Nanobody variants against a Pseudomonas pyocin activator PrtN family protein

Target, a PrtN family protein: MSETLDQLRQEWPTAHPTLAAVRERYFSHLGSDRALIRRINSGTIPLKFHRTGGTRQGTAFVYLRDLAEYLDSIQKQAA

Starting nanobody, numbered sequentially along the chain: QVQLVESGGGLVQAGGSLRLSCAVSGRTSSLLAMGWFRQAPGKEREFVAGINLIGGKTYVADSAKGRFTISRDNAKNSVYLQMDSLKPEDTALYYCAATTRLIQRWSDLESAADYWGQGTQVTVSS

Folding the sequences together gives this model.
């Protein structure tokens, strides 16, 4: 966990990049932010995100600590 | 855009060791995972080991667990497969592969790989 988070902190200038920036970097196969949000909401991608001001109109963002937790949770199995 | 070149293969006696290298060139910052595959004549290509390039976490297939280690050197843009205690069954053409996609499971790497090397032959004699 700490090694992954340390690498993320070196890559990103903020502790909470926008969900759009996260999608472009790690989920570029998804064509839209809405596609990523759908998969997060369904549980297919267990990544937490938040919105500024806590409202539906706020900008979606992701804390690097939560991104690191997600990245550490995947690829534990071959199948 | 990205090129992968394997090296380090050769002929070795059973019980011996080899270190394979996969040199990565081009726009390497887009890569999220890399791995090694192998294919013996008449067999399906199989996953050997993988490395997550964000956190450096690794996974080694059961057939190679305890004997093979995957690692990386970011300064040299290279990924390595250290192969110890080699067996005749390890004889195969070894390929490195890389993906720009975030994969959930290592079984996804083969279909998700955007780039493949040409392969390096490993032959283990008895």
């Amino acid at each position: 966990m700490s090694e992954t988070l340390d690498q993320l902190r070196q890559e990103w200038p903020t502790a909470h990049p926008t969900l759009a920036a996260v999608r472009e970097r790690y989920f570029s196969h998804l064509g839209s932010d809405r596609a990523l949000i759908r998969r997060i909401n369904s549980g297919t991608i267990p990544l937490k995100f938040h919105r500024t001001g806590g409202t539906r109109q706020g900008t979606a963002f992701v804390y690097l600590r939560d991104l690191a937790e997600y990245l550490d949770s995947i690829q534990k199995q071959a199948a | 855009q990205v090129q992968l070149v394997e090296s380090g293969g050769g002929l070795v006696q059973a019980g011996g060791s080899l270190r394979l290298s996969c040199a990565v060139s081009g726009r390497t910052s887009s890569l999220l995972a890399m791995g090694w595959f192998r294919q013996a004549p008449g067999k399906e290509r199989e996953f050997v080991a993988g490395i997550n390039l964000i956190g450096g976490k690794t996974y080694v297939a059961d057939s190679a667990k305890g004997r093979f280690t995957i690692s990386r050197d970011n300064a040299k843009n290279s990924v390595y497969l250290q192969m110890d205690s080699l067996k005749p069954e390890d004889t195969a053409l070894y390929y490195c592969a890389a993906t720009t996609r975030l994969i959930q499971r290592w079984s996804d790497l083969e279909s998700a790989a955007d780039y493949w090397g040409q392969g390096t032959q490993v032959t283990v004699s008895s």

All structures and binding effects here were predicted by computation, and none was measured in an experiment.

The first variant was Gln104Leu, in the binder's CDR3. Gln104 hydrogen bonded to the target's Tyr70 and made a backbone-to-backbone bond with its Gln75. Predicted binding was weaker than for the starting design, which was kept. The variant could not be placed on the target with confidence. Leucine has no polar side-chain group, so it probably forfeited the bond to Tyr70.

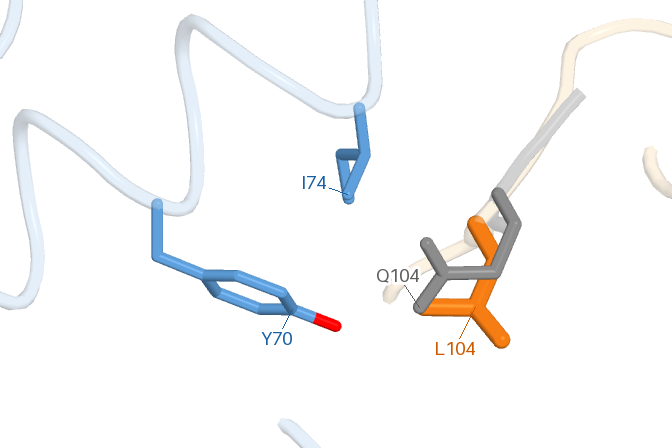
Gln104Leu near the target's Tyr70 and Ile74, with the old side chain in gray, the new one in orange and target residues in blue. Each close-up shows one of several predicted models, with close polar atoms joined by dashes; the text follows the consensus of the predictions, so the two can differ.

Leu102Ile changed a CDR3 residue that nestled among the target's Tyr26, Phe27, Tyr70, Leu71 and Ile74. The swap was predicted to be tolerated, and was not carried forward. Isoleucine reached all of these except Ile74 and added a backbone bond with Tyr26, while a few hydrogen bonds disappeared elsewhere. This hydrophobic patch seemed to accept either shape of aliphatic side chain.

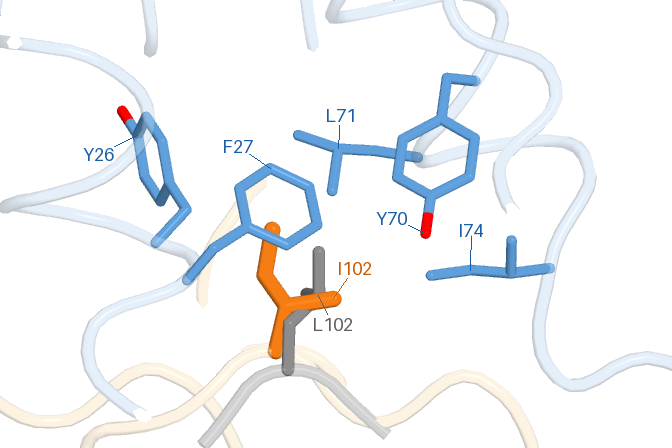
Leu102Ile with the target's Tyr26, Phe27, Tyr70, Leu71 and Ile74.

In CDR1, Leu32Arg replaced a side chain resting against the target's Tyr26. This was predicted to be damaging, and leucine stayed. No reliable binding arrangement emerged. A long, charged residue may have been a poor cover for the aromatic ring, particularly with the target's Arg25 next door.

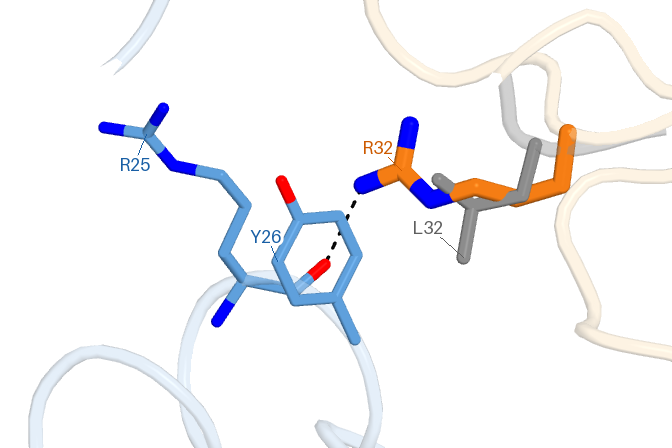
Leu32Arg beside the target's Arg25 and Tyr26.

Ile103Phe altered a CDR3 residue that lay against the target's Gln75 and hydrogen bonded to it through the backbone. Predicted binding was essentially unchanged, so the starting design remained in place. Phenylalanine kept both interactions, with small gains and losses elsewhere. A bond made by the backbone need not depend on the side chain, which may explain the tolerance.

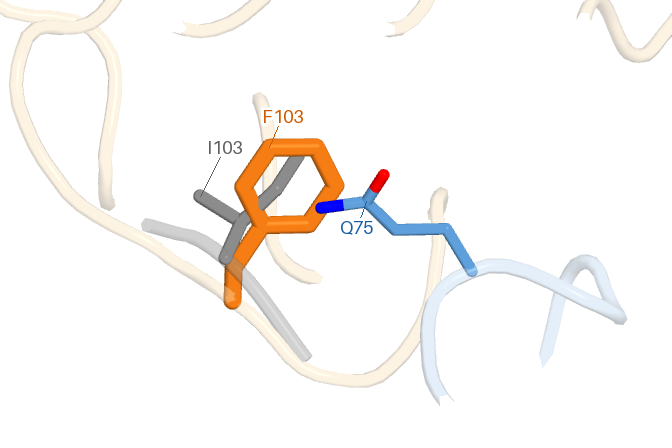
Ile103Phe next to the target's Gln75.

Asn52Leu was a swap in CDR2, where the asparagine both touched and hydrogen bonded to the target's Gln75. The variant had weaker predicted binding and was dropped. Its position on the target was uncertain. Leucine is close to asparagine in size but has no amide, suggesting that filling the space was not enough.

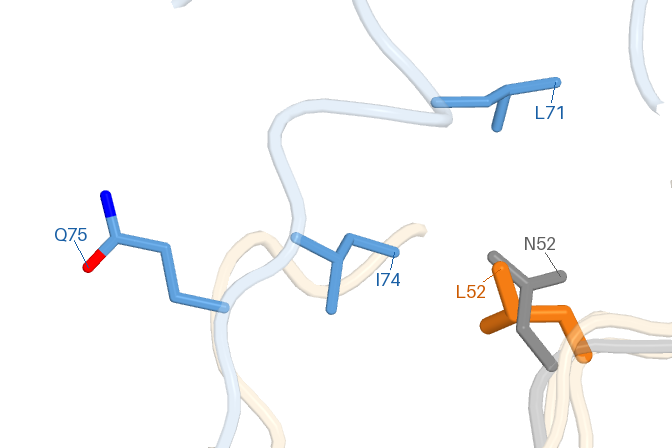
Asn52Leu near the target's Leu71, Ile74 and Gln75.

The neighboring swap, Leu53Arg, involved a CDR2 residue that only grazed the target's Gln7. It was predicted to be tolerated, without displacing the starting design. Arg53 formed a salt bridge with the target's Glu11 and a backbone hydrogen bond to Gln7, but the binder's Ser29 and Arg72 lost their hydrogen bonds to the target. The gains and losses may have canceled out.

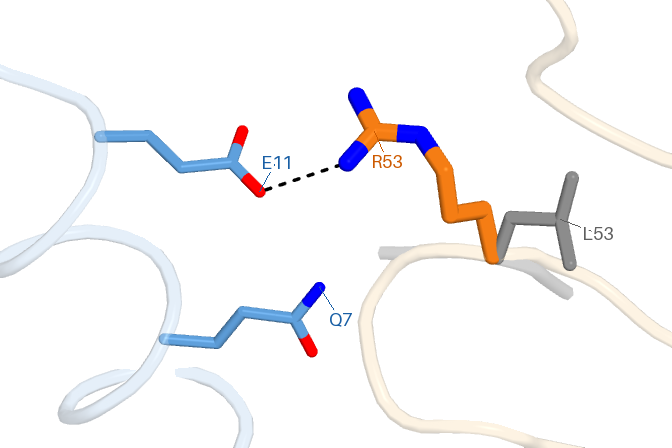
Leu53Arg with the target's Gln7 and Glu11.

Ser30Glu put an acid in CDR1, where serine made only faint contact with the target's Arg25. Predicted binding was weaker, and the swap was discarded. The model gave no dependable placement, so there was no evidence of a salt bridge to Arg25, and the cause of the loss remained unclear.

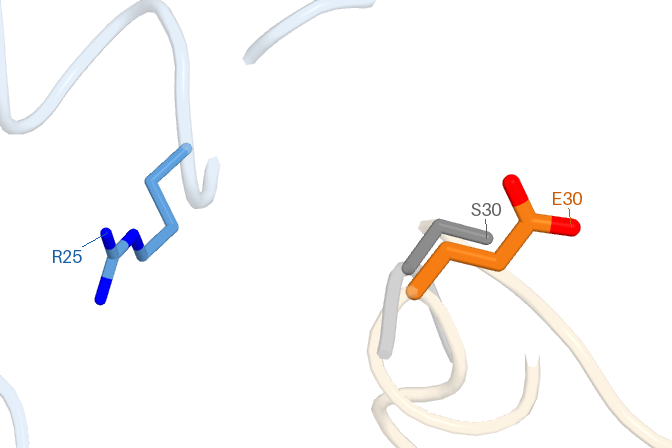
Ser30Glu near the target's Arg25.

Gly55His added a side chain at a CDR2 position that just brushed the target's Glu3, Thr4 and Gln7. The change was predicted to be damaging and was not kept. The complex could not be modelled with confidence. The imidazole ring may have been too bulky for the space beside the target's N-terminal helix.

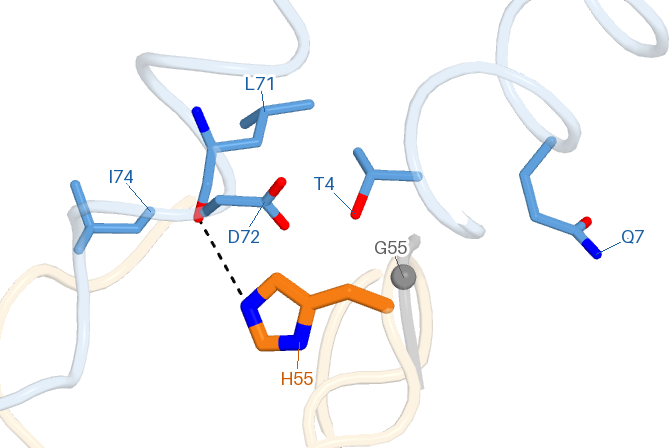
Gly55His with the target's Thr4, Gln7, Leu71, Asp72 and Ile74.

Ile54Ser shortened a CDR2 residue that sat against the target's Leu8 and Leu71 and bonded to Gln7 through its backbone. Predicted binding was much weaker, so isoleucine was retained. No trustworthy bound structure was obtained. Small, polar serine probably could not replace the hydrophobic contact with the target's leucines.

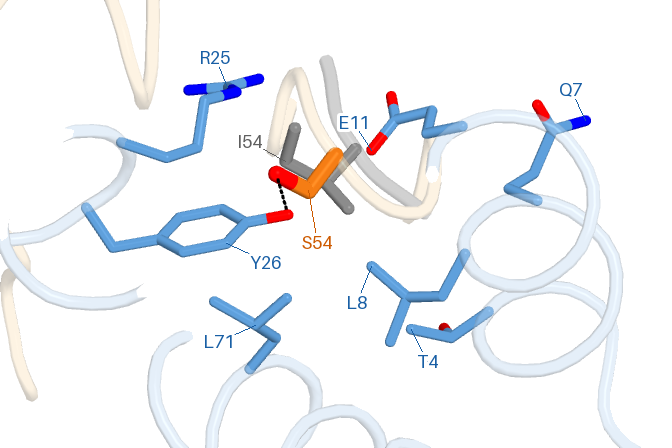
Ile54Ser among target residues including Gln7, Leu8, Tyr26 and Leu71.

Gly55Thr returned to the CDR2 glycine that skimmed the target's Glu3, Thr4 and Gln7. Predicted binding was stronger, and this variant became the best design so far. Thr55 settled against the target's Thr4, although some contacts were lost elsewhere, including that of the binder's Ile54 with the target's Leu8. Taken with the histidine result, this suggested room for a compact side chain but not a large ring.

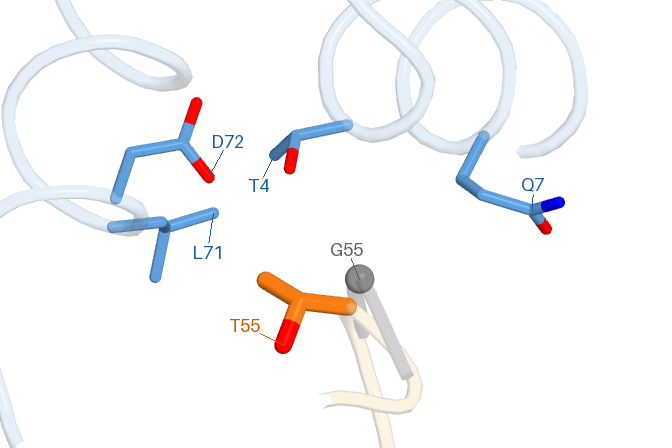
Gly55Thr with the target's Thr4, Gln7, Leu71 and Asp72.

With Thr55 in place, Asn52Asp turned the CDR2 amide that touched and hydrogen bonded to the target's Gln75 into an acid. The swap was predicted to be damaging relative to the best design so far, and was set aside. Asp52 formed a salt bridge with the target's Lys76 but gave up Gln75, and the binder's Leu102 and Ile103 lost backbone bonds to the target. The new charge pair apparently did not make up for that network.

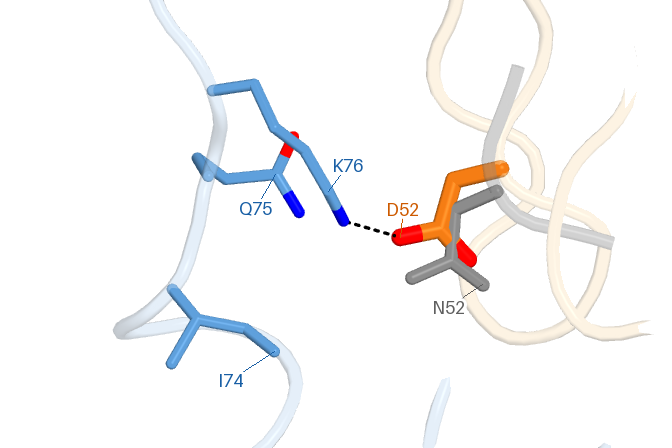
Asn52Asp beside the target's Ile74, Gln75 and Lys76.

Asn52Gln lengthened the same binder residue by one carbon, keeping the amide group that had bonded to the target's Gln75. Predicted binding was weaker, and asparagine stayed. Gln52 made only marginal contact with the target's Leu71, Ile74 and Gln75, and the hydrogen bond was gone. Together, the three swaps here pointed to a need for a neutral amide at asparagine's reach.

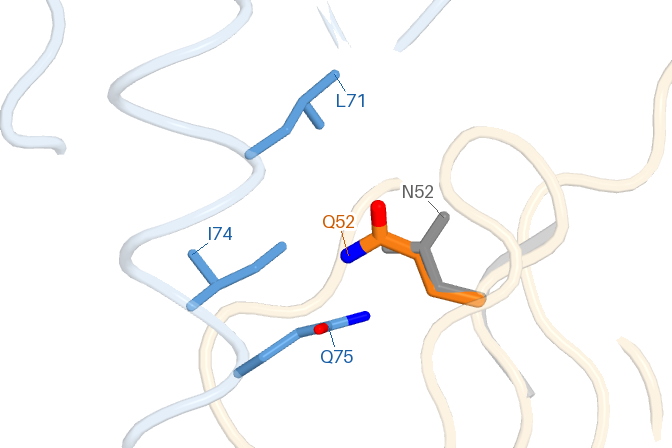
Asn52Gln near the target's Leu71, Ile74 and Gln75.

Leu102Glu changed the CDR3 leucine that contacted the target's Tyr26, Phe27, Tyr70, Leu71 and Ile74 and shared a backbone bond with Tyr26. It was predicted to be severely damaging and was rejected. The variant found no convincing position on the target. Burying a carboxylate among nonpolar side chains is costly, which would explain why isoleucine was tolerated here and glutamate was not.

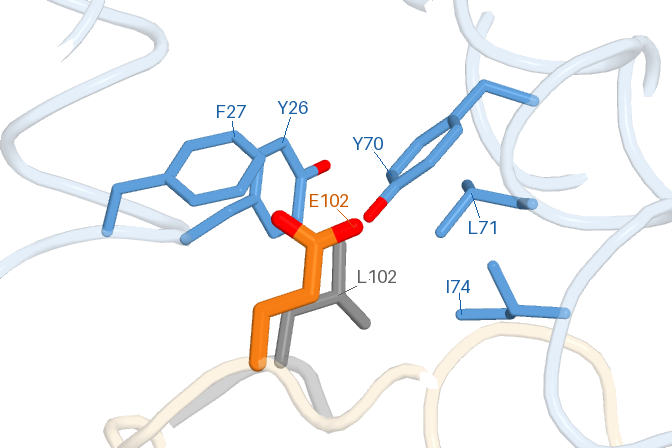
Leu102Glu, laid onto the earlier design's pose, with the target's Tyr26, Phe27, Tyr70, Leu71 and Ile74.

Arg105Leu removed a charge from CDR3, at a residue leaning on the target's Ala79. The variant's predicted binding was weaker, leaving the best design so far unchanged. Leucine still touched Ala79, and the only contact lost was between the binder's Tyr59 and the target's Gln77. These small differences did not clearly account for the result.

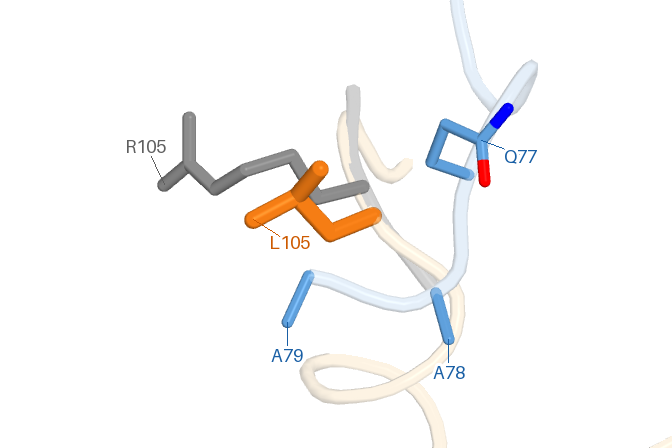
Arg105Leu with the target's Gln77, Ala78 and Ala79.

Arg101Phe replaced another CDR3 arginine, this one lying against the target's His29. Predicted binding was much stronger, and the variant became the best design so far, now carrying Thr55 and Phe101. Phenylalanine kept the His29 contact. The binder's Thr100 gained a backbone hydrogen bond to the target's Ser28, while the binder's Leu102 lost touch with Phe27. A flat, neutral ring probably suited the histidine better than a flexible, charged chain did.

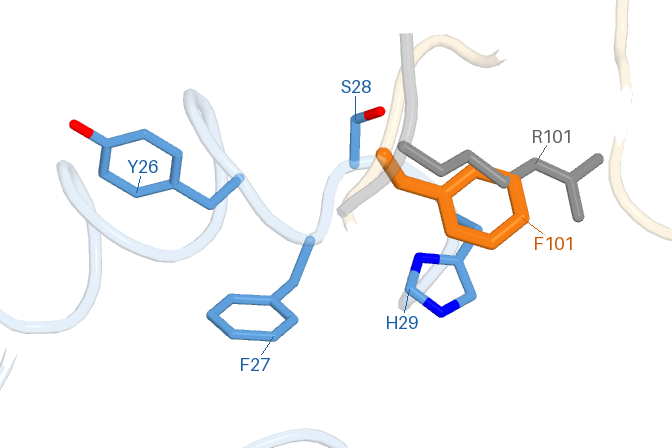
Arg101Phe with the target's Tyr26, Phe27, Ser28 and His29.

Ser107Thr added a methyl group to a CDR3 residue that hydrogen bonded to the backbone of the target's Ala78 through both its own backbone and its side chain. The swap was predicted to be tolerated but was not adopted. Threonine preserved that bonding and pressed against Ala78 and Ala79, while the binder's Arg105 lost its contact with Ala79. One contact seemed simply to have been traded for another.

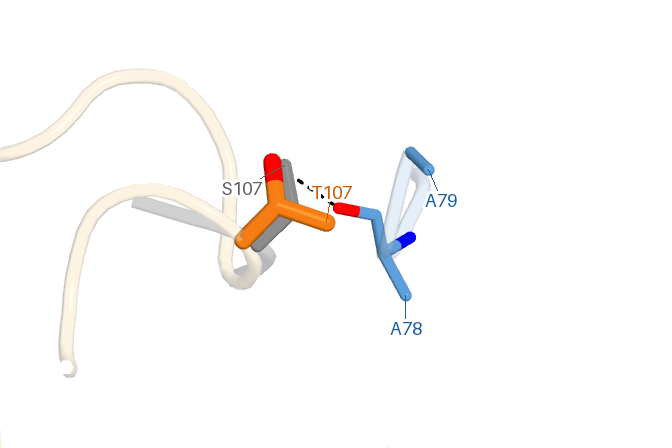
Ser107Thr next to the target's Ala78 and Ala79.

Gln104Trp enlarged a CDR3 glutamine that, in the best design so far, hydrogen bonded to the backbone of the target's Thr44, touched Ile74 and paired backbones with Gln75. Predicted binding was far weaker, and glutamine was kept. Tryptophan lay against the target's Pro46 and Ile74 and retained the Gln75 pairing, but lost the bond to Thr44. As with leucine, a more hydrophobic side chain seemed no substitute for the hydrogen-bonding amide.

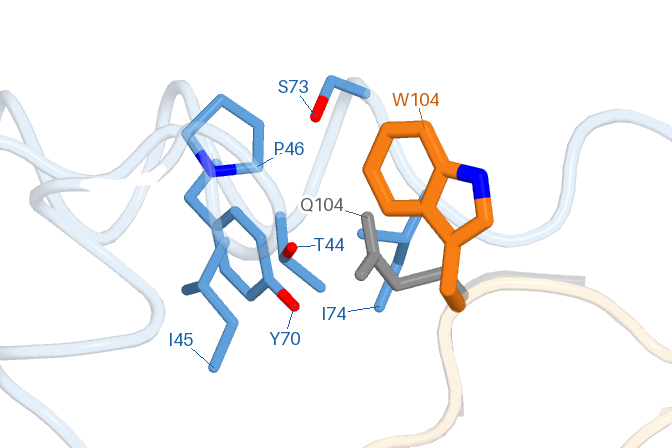
Gln104Trp among target residues including Thr44, Pro46, Tyr70 and Ile74.

Tyr59Ile changed a CDR2 residue whose ring lay along the target's Lys76, Gln77 and Ala78. The swap was predicted to be advantageous, and it joined Thr55 and Phe101 in the best design so far. Isoleucine kept Gln77 and Ala78. The binder's framework residue Phe47 now reached the target's Ala78 and Ala79, and the binder's Gln104 bonded to Tyr70 again, though a few other CDR3 contacts lapsed. The smaller side chain may have let the target's tail settle closer to the framework.

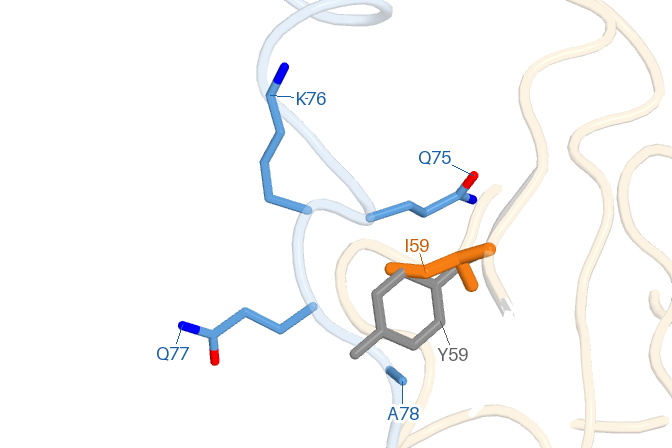
Tyr59Ile with the target's Gln75, Lys76, Gln77 and Ala78.

Phe101Glu put an acid in place of the CDR3 ring resting on the target's His29. Predicted binding was much weaker, so phenylalanine stayed. Glutamate still touched His29, and the binder's Leu102 regained contacts with Phe27 and Ile74, but the binder's Leu32, Phe47 and Ile59 each lost a contact. All three residues tried at position 101 reached His29, so the difference probably lay in their chemistry, with the aromatic ring outdoing either charge.

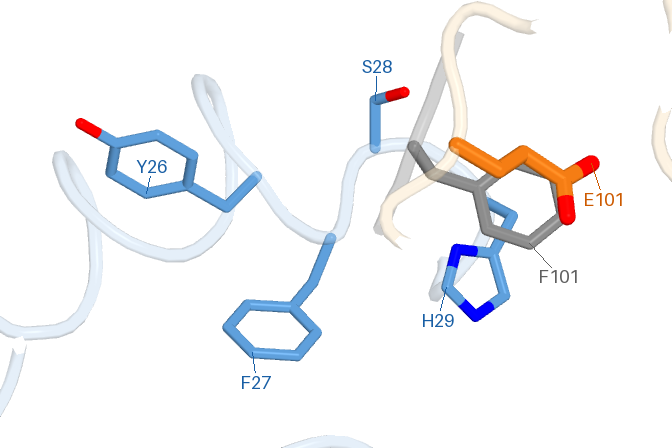
Phe101Glu with the target's Tyr26, Phe27, Ser28 and His29.

The best design overall carried Gly55Thr, Arg101Phe and Tyr59Ile. Its predicted binding was much stronger than that of the starting nanobody, and its interface was modelled with confidence.

Final sequence: QVQLVESGGGLVQAGGSLRLSCAVSGRTSSLLAMGWFRQAPGKEREFVAGINLITGKTIVADSAKGRFTISRDNAKNSVYLQMDSLKPEDTALYYCAATTFLIQRWSDLESAADYWGQGTQVTVSS

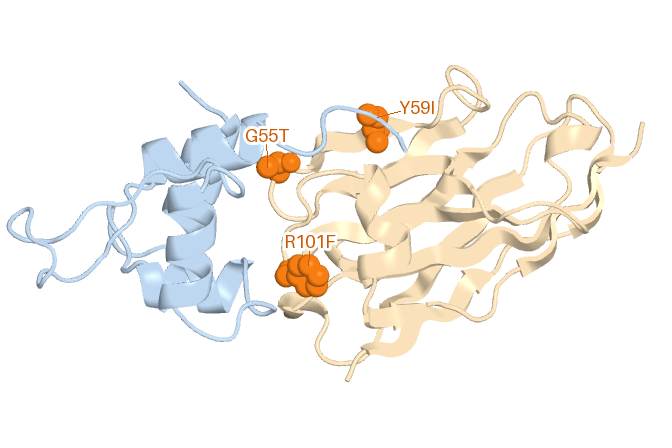
The whole final complex, with the target in pale blue, the binder in pale orange and the side chains that differ from the start as orange spheres.

For this target, the predictions favored hydrophobic cover over the patch around its Tyr26 and Leu71. In the final model this came mainly from the binder's Leu32, Ile54 and Leu102, with isoleucine an acceptable alternative at 102. They also favored an aromatic ring at binder position 101 against the target's His29, a compact threonine at 55, which ended up against the target's Leu71, and isoleucine over tyrosine at 59, beside the target's Gln77 and Ala78.

The polar side of the interface was best left as it began. The binder's Asn52 bonded to the target's Gln75, and its Gln104 to the target's Tyr70 and Thr44 backbone, and every replacement tried for either amide weakened predicted binding. Binder residues 103, 104 and 106 also held Gln75 through bonds involving the backbone. Positions 53, 103 and 107 each tolerated a swap without gain.

The predictions argued against charge at binder positions 32, 101 and 102, an acid at 30, a small polar residue at 54, a bulky ring at 55 or 104, and leucine in place of Arg105. They gave no reason to pursue a salt bridge for its own sake, since neither the one to the target's Glu11 nor the one to its Lys76 came with stronger predicted binding.